Designing a minibinder against a hexapeptide-repeat transferase

Our target is a hexapeptide-repeat transferase from Bacillota, or possibly one domain of it.

Target sequence: MSELSILLRKIRFASIVSWRKRSAWIKKHDIFMEYGDHILFQPRKLPNDPKLIKFHNNIAIATDVFFCNHDVIHFVLDDEEQKNIKSHIGCIEIMDNVFIGANSIIMPDVRIGPNAIVAAGSVVTKDVLPGKIVGGVPAKVIGDYEELMKERIQESAQISSTVRSERILEEWEKFYSKRG

The site is mostly helical, with a hydrophobic strip beside a positively charged patch. We approach it with a minibinder of 68 residues.

Starting sequence: SPDDDRAAELTEPEGEEGERLLELYRESVAAGSPENFDDDAADEAYAILDRNQNLEAVEFLVSKLFLN

Modelled complex:
Amino acid sequence: MSELSILLRKIRFASIVSWRKRSAWIKKHDIFMEYGDHILFQPRKLPNDPKLIKFHNNIAIATDVFFCNHDVIHFVLDDEEQKNIKSHIGCIEIMDNVFIGANSIIMPDVRIGPNAIVAAGSVVTKDVLPGKIVGGVPAKVIGDYEELMKERIQESAQISSTVRSERILEEWEKFYSKRG
Amino acid sequence: SPDDDRAAELTEPEGEEGERLLELYRESVAAGSPENFDDDAADEAYAILDRNQNLEAVEFLVSKLFLN
Repeated sequence: MSELSILLRKIRFASIVSWRKRSAWIKKHDIFMEYGDHILFQPRKLPNDPKLIKFHNNIAIATDVFFCNHDVIHFVLDDEEQKNIKSHIGCIEIMDNVFIGANSIIMPDVRIGPNAIVAAGSVVTKDVLPGKIVGGVPAKVIGDYEELMKERIQESAQISSTVRSERILEEWEKFYSKRG
Repeated sequence: SPDDDRAAELTEPEGEEGERLLELYRESVAAGSPENFDDDAADEAYAILDRNQNLEAVEFLVSKLFLN
């Protein structure tokens, strides 16, 4: 693929505002090595070498998640050492039932899930095992997927409002009831 | 219009595909915003740009096709 063709693909991708249209476009154009069903893809910047990335099913990727599937360290090392150092790349696999929080960085050679959550702002340097919630820099286990699911089910049962403006006021009331 | 004249100039060398691309550009302008422009038409315009590899046309038309 030419440099201009890569640029055109990146620009077209960035132009898609709706995450639903973006996810459909990704699948239609065979962008990644695999792309399953029921995927919310919020990033508007197409990852480099997208064929290094697989997405299974029921996945949500939040805003500004970065798939770091290669680096250019060889540019620096080879100039200094003259050893013909090759580029470093790696695969990323996102399994079923995964949420990746906003502004997270996913390093190469990582499998996430199934049934896993990456907290916002995390740098994932190692596999995220089934059923785990991870967070931080570097990301570490901070919780359990099933426990969060139970908590969120219970929390949802306590929500009475169906109108967004009313829900916002309810959330501020709840906020201050805990803090005085 | 100056933008329409520029688009016509940039698409002329590509013949029939250039004529189609100009039509798609004009449809994009008429849509008024990216969300109103047909997705299949947008894909077609990008496919034509990709096949013809005209960097100057890419730089100009892409900025106008999506209306910033």

The binder's third and fourth helices cover the strip, target L4, L8 and I11, while acidic side chains on helix 3 face target R12, K21 and K28. Residues belong to the binder unless I assign them to the target. We compare each mutant with the reference, the best design so far. Every structure, gain and loss here is a computational estimate, not a measurement.

1. We begin with D43->E in helix 3 and A57->V in helix 4, and the mutant scores far below the reference. D43 forms salt bridges with target R12 and K28 and hydrogen bonds with target W25 and H29, whereas A57 has no lasting contact. The mutant cannot be placed reliably, so we cannot tell which modest change is responsible.

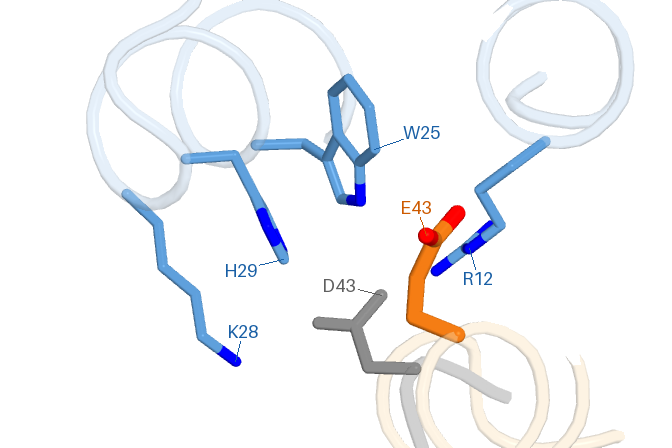
D43->E is overlaid on the reference pose, with the old side chain gray, the new one orange, and target R12, W25, K28 and H29 blue. Only one of the repeated predictions is pictured each time, with dashes for its possible hydrogen bonds; the text counts only contacts that most of the models share.

2. Next come D39->H and L49->Y, both in helix 3, for a large predicted loss. In the reference, D39 pairs with target K21 and L49 rests against target L8. No dependable complex emerges, perhaps because a negative charge is gone or because tyrosine crowds the strip.

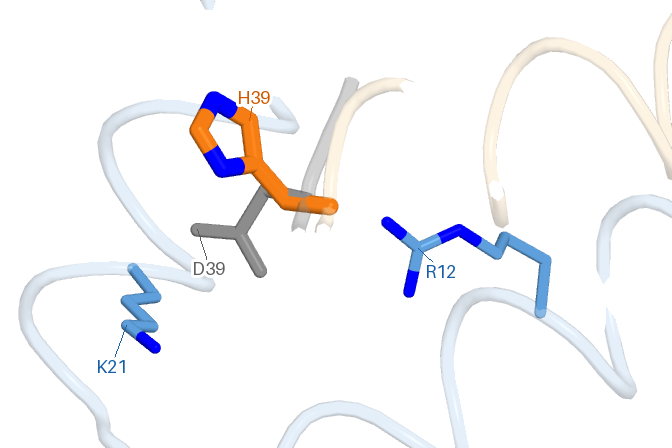
D39->H is overlaid on the reference pose beside target R12 and K21.

3. Staying in helix 3, A42->S with D43->N scores far below the reference. A42 only grazes target R12, while D43 bridges to it. Asparagine keeps aspartate's shape without its charge, a plausible cause, although the mutant's placement is uncertain and serine may contribute.

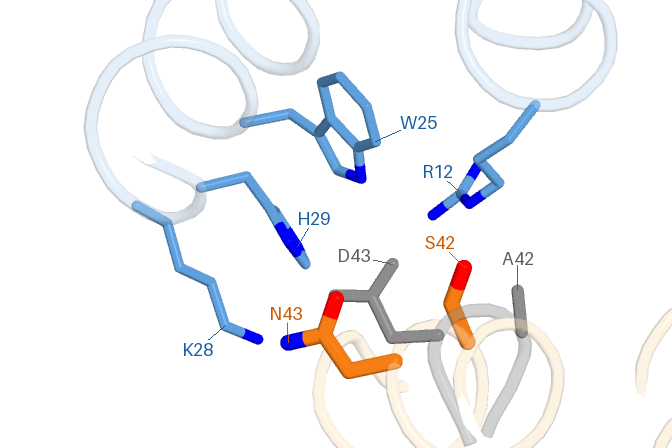
D43->N and A42->S are overlaid on the reference pose near target R12, W25, K28 and H29.

4. Now take D43->E and Y46->F in helix 3, with F66->Y in helix 4: a predicted gain. E43 keeps all of aspartate's partners. F46 still lies against target L8 and R12 and adds target I11, suggesting that a ring without a hydroxyl suits the strip. Y66 stays on target S15. Nearby, D39 switches its salt bridge from target K21 to target R12, and D40 loses its bridge to target K28. We cannot divide the credit, and all three mutations enter the reference.

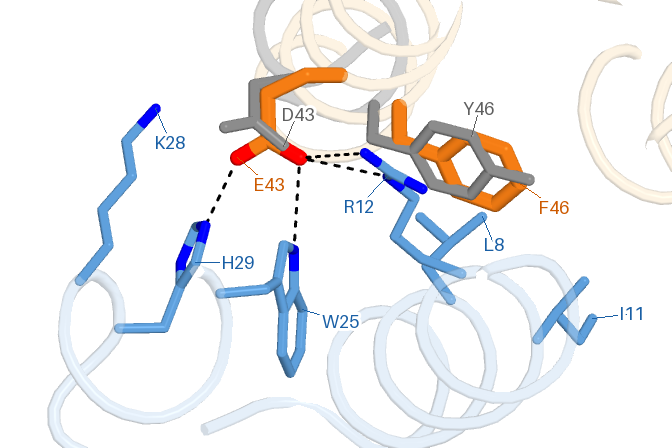
D43->E and Y46->F appear with target L8, I11, R12, W25, K28 and H29.

5. Combining F46->Q with V58->F in helix 4 brings a large predicted loss. Both original side chains cover target L8, and V58 also meets target L4. The model finds no convincing arrangement; glutamine may be too polar here, or phenylalanine too bulky.

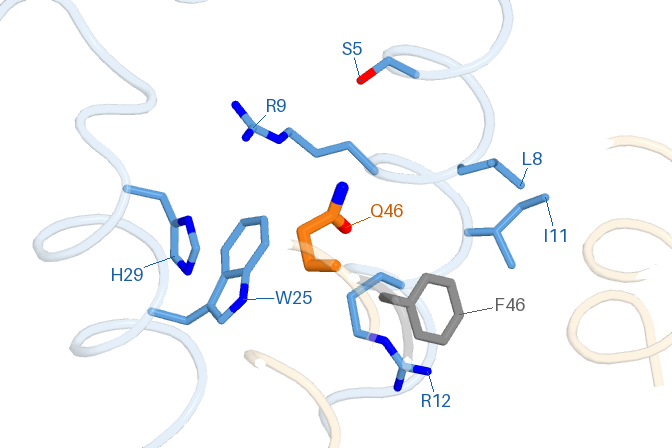
F46->Q is shown among target residues including L8, I11 and R12.

6. With A42->D and E43->D, we land far below the reference. No reliable contacts remain to inspect. Aspartate at 43 reaches the basic patch in the starting design, so length alone is a weak explanation. A second carboxylate next door may also be unfavorable.

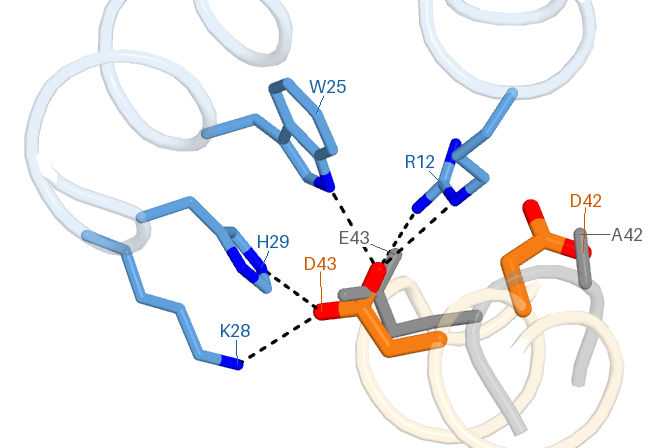
E43->D and A42->D are drawn with target R12, W25, K28 and H29.

7. E27->R in helix 2 and V62->I in helix 4 give a large predicted loss. E27 has no regular target partner, while V62 sits against target I11. An extra carbon might crowd that contact, or the charge reversal might disfavor a basic target, but without a trustworthy complex both remain guesses.

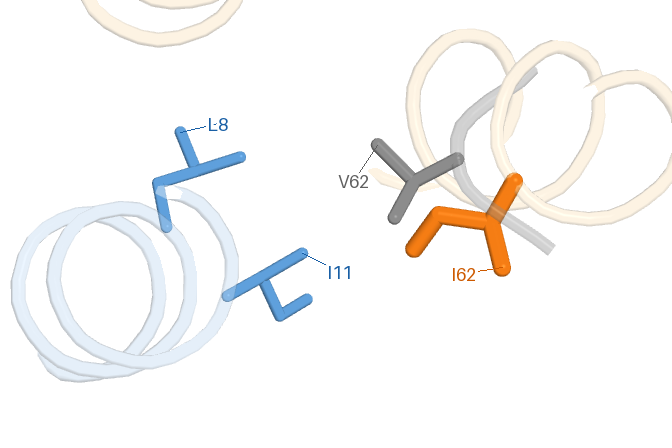
V62->I appears beside target L8 and I11.

8. This mutant carries D39->E, F46->Y and the loop mutation N54->D, and it scores far below the reference. D39 holds target R12 through a salt bridge and a backbone hydrogen bond, and N54 just brushes target L4. The new geometry is unresolved. Lengthening residue 39 could disturb its pairing, and restoring tyrosine could forfeit the contact with target I11.

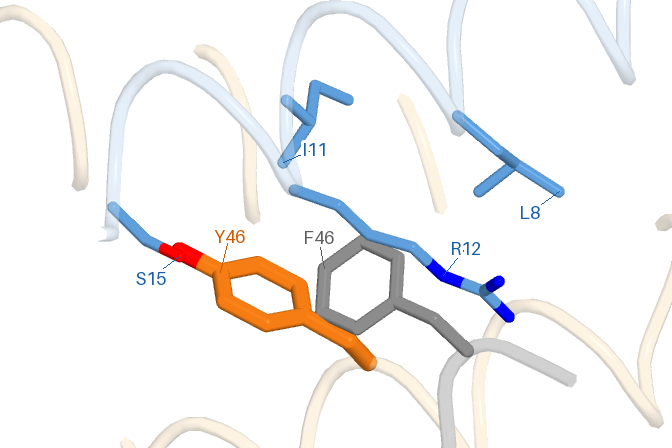
F46->Y is shown with target L8, I11, R12 and S15.

9. For D39->I, A42->S and V58->F, the predicted loss is large. Isoleucine cannot form a salt bridge with target R12, and phenylalanine may overfill the space by target L4 and L8. As in mutant 5, which shares V58->F, no clear binding mode appears, but neither mutant isolates that change.

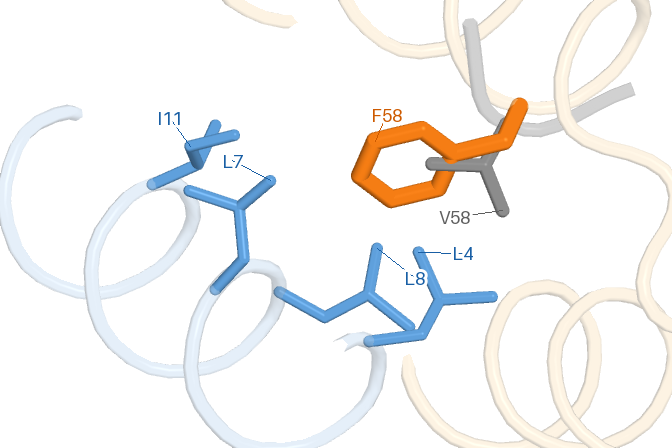
V58->F is drawn with target L4, L7, L8 and I11.

10. The loop mutation E35->A, together with F46->V and L49->K, scores far below the reference. E35 ordinarily leans on target V17, and the other two on target L8. Shrinking two side chains and putting a charge on the strip probably erodes packing, though the model cannot settle on a complex.

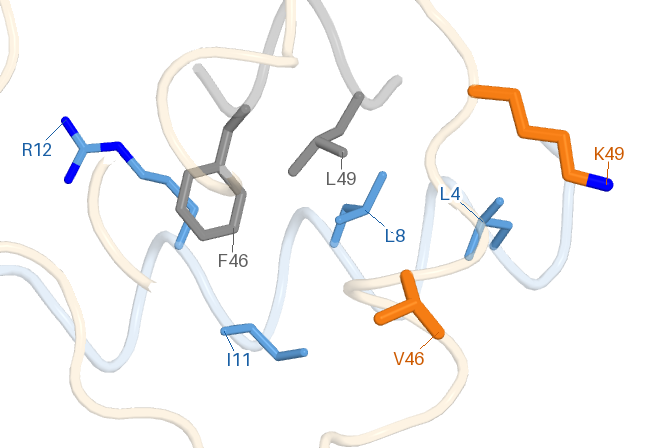
F46->V and L49->K are overlaid on the reference pose by target L4, L8, I11 and R12.

11. S28->A in helix 2 and P34->Y in the following loop score above the reference. Proline makes no stable target contact, but tyrosine reaches target S15 and hydrogen bonds to target R44. Residue 28 stays out of the interface. The wider footprint is a likely explanation, although alanine may also favor the helix. We carry both forward.

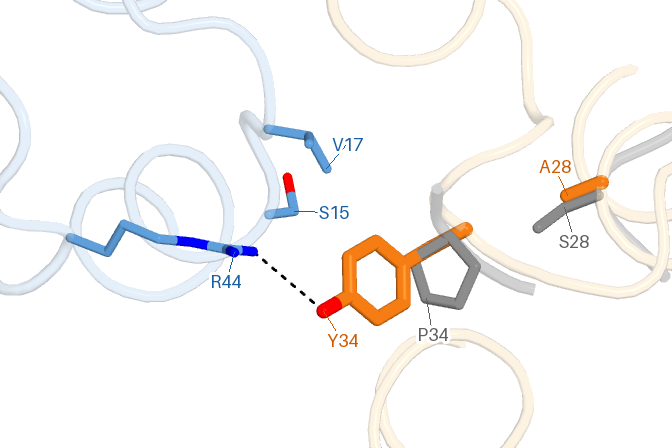
P34->Y and S28->A appear with target S15, V17 and R44.

12. D39->L, E43->F and V62->N produce a large predicted loss. Two acids that pair with target R12 become hydrophobic, while the valine against target I11 becomes polar. Each change seems mismatched to its surroundings, and the binder finds no well-defined position.

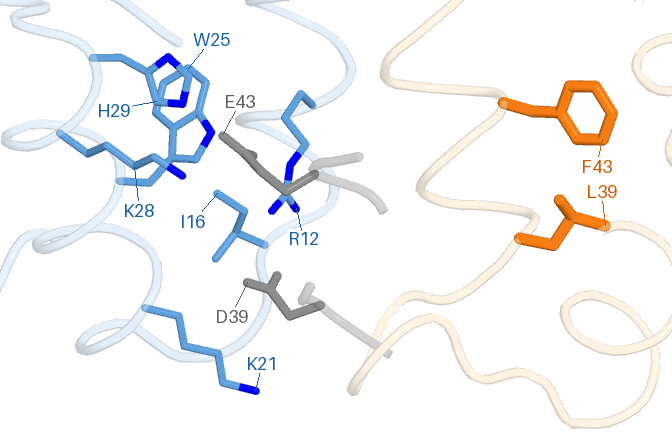
E43->F and D39->L are overlaid on the reference pose near target R12, K21, W25 and K28.

13. Making E43->R and V58->E puts us far below the reference. We get no credible structure of the complex, but arginine would presumably repel target R12 and K28, and glutamate would bring a charge against target L4 and L8.

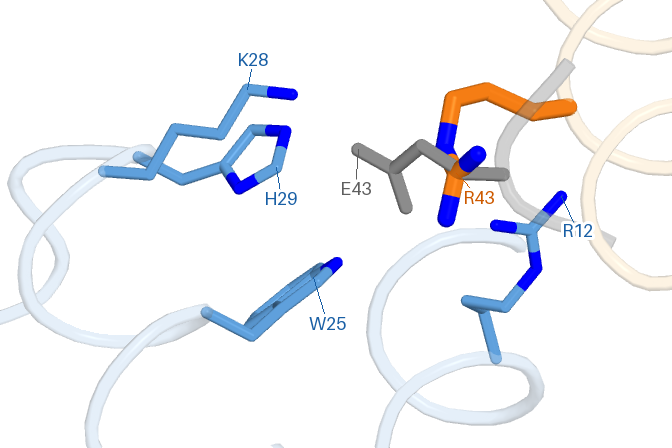
E43->R is shown with target R12, W25, K28 and H29.

14. Y34->L paired with D39->Q is a large predicted loss. Leucine lacks the hydroxyl to hydrogen bond with target R44, and glutamine lacks the charge to bridge to target R12. Either could matter, since the mutant's own contacts cannot be assigned.

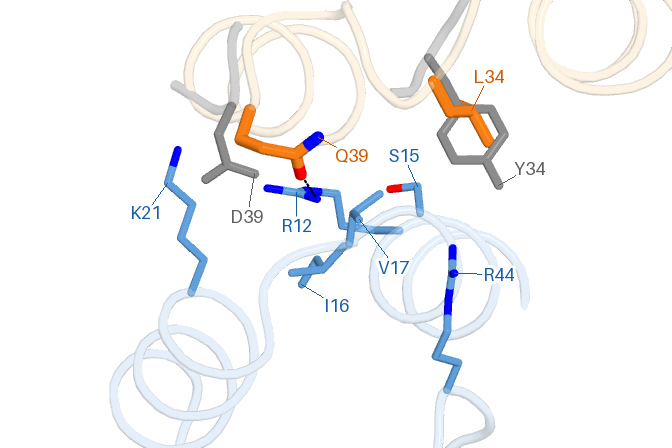
D39->Q and Y34->L are drawn with target residues including R12, S15, K21 and R44.

15. In helix 4, V62->L and Y66->D score far below the reference. Here we can read the new contacts: L62 still meets target I11, but D66 loses tyrosine's packing against target S15. That points toward the missing ring, without clearing leucine.

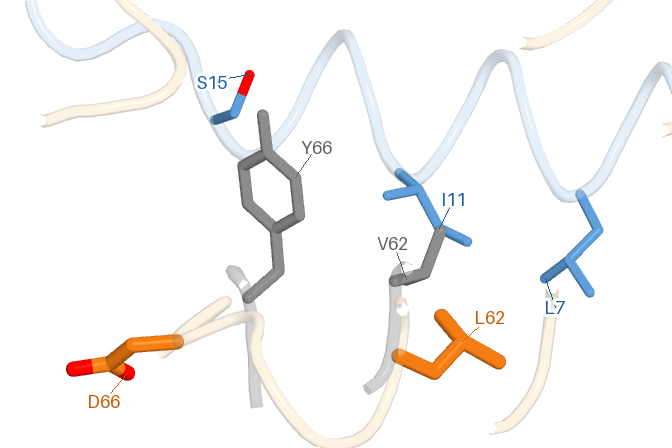
V62->L and Y66->D appear beside target L7, I11 and S15.

16. From D50->H in helix 3 and L55->Y in helix 4, we get a large predicted loss. D50 hydrogen bonds to target S5, while L55 only skims target L4. Histidine may fail to preserve that bond, though the placement is too uncertain to say.

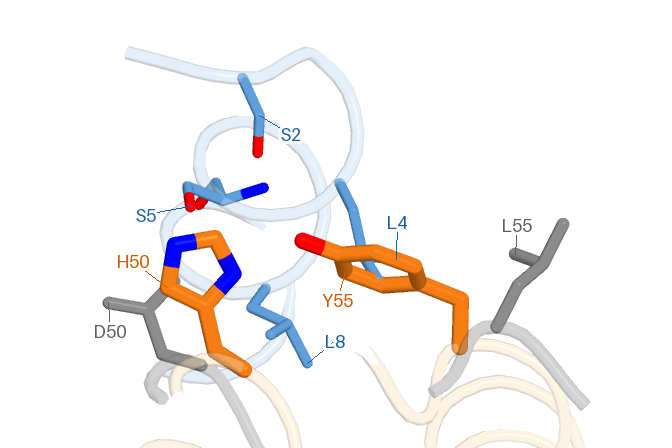
D50->H and L55->Y are overlaid on the reference pose by target S2, L4, S5 and L8.

17. E14->L in helix 1 and A57->V in helix 4 yield a predicted gain, and both join the reference. Neither position consistently touches the target, before or after, so contacts do not explain it. Notice that E43 and V57, the pair from mutant 1, are now together again. Their effect apparently depends on the surrounding sequence.

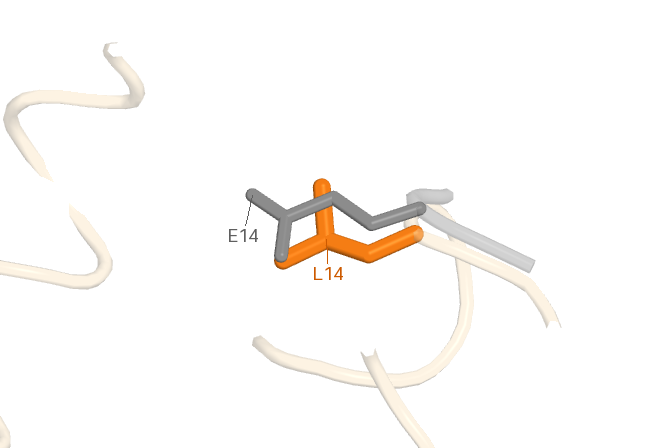
E14->L is shown with no target residue close enough to draw.

18. Q53->M, N54->V and L55->Y, where a loop enters helix 4, score far below the reference. Methionine keeps glutamine's packing against target L4 but loses its hydrogen bonds to target S2 and S5. V54 gives up a marginal contact with target L4, and residue 55 remains peripheral. The lost hydrogen bonds are the likeliest cause.

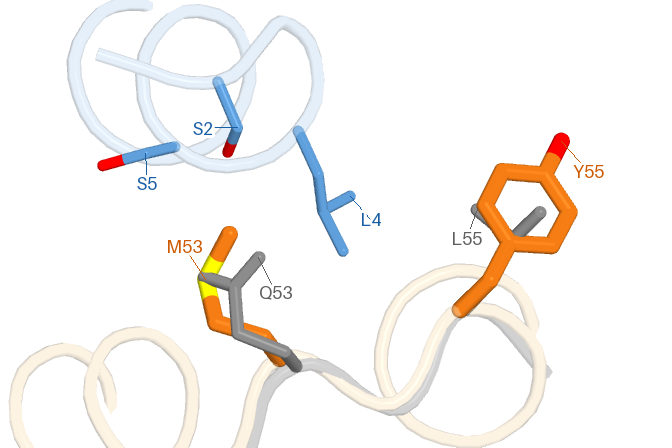
Q53->M and L55->Y are drawn with target S2, L4 and S5.

Our best design is therefore mutant 17, which carries E14->L, S28->A, P34->Y, D43->E, Y46->F, A57->V and F66->Y. It scores far above the start, and its interface is predicted with confidence.

Final sequence: SPDDDRAAELTEPLGEEGERLLELYREAVAAGSYENFDDDAAEEAFAILDRNQNLEVVEFLVSKLYLN

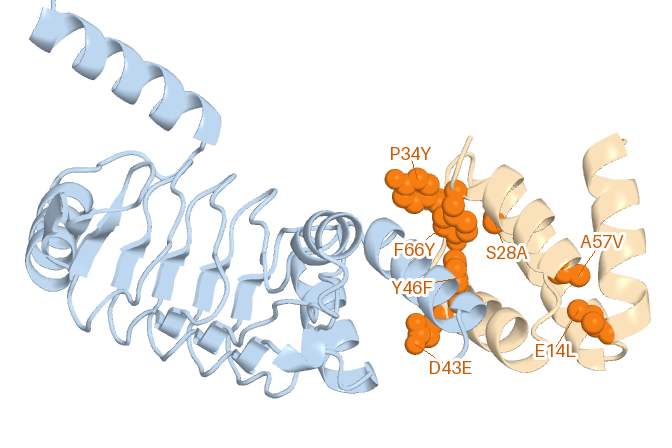
The whole final complex shows the target in pale blue and the binder in pale orange, with side chains that differ from the start as orange spheres.

So what does this target want? At the basic patch, the predictions favor acids: D39 against target R12, and E43 among target R12, W25, K28 and H29. Along target L4, L8 and I11, they favor hydrophobic side chains, namely F46, L49 and the compact V58 and V62. At one edge, polar D50 and Q53 hydrogen bond to target S5, with Q53 also reaching target S2. At the other, Y34 and Y66 lie against target S15, with Y34 bonding to target R44, Y66 touching target I11, and E35 resting on target V17.

The predictions argue against neutralizing or reversing the acids at 39 and 43, putting polar groups on the strip, enlarging the valines at 58 and 62, or stripping the edges of their rings and hydrogen bonds. Because every mutant combines mutations, each of these preferences remains an inference.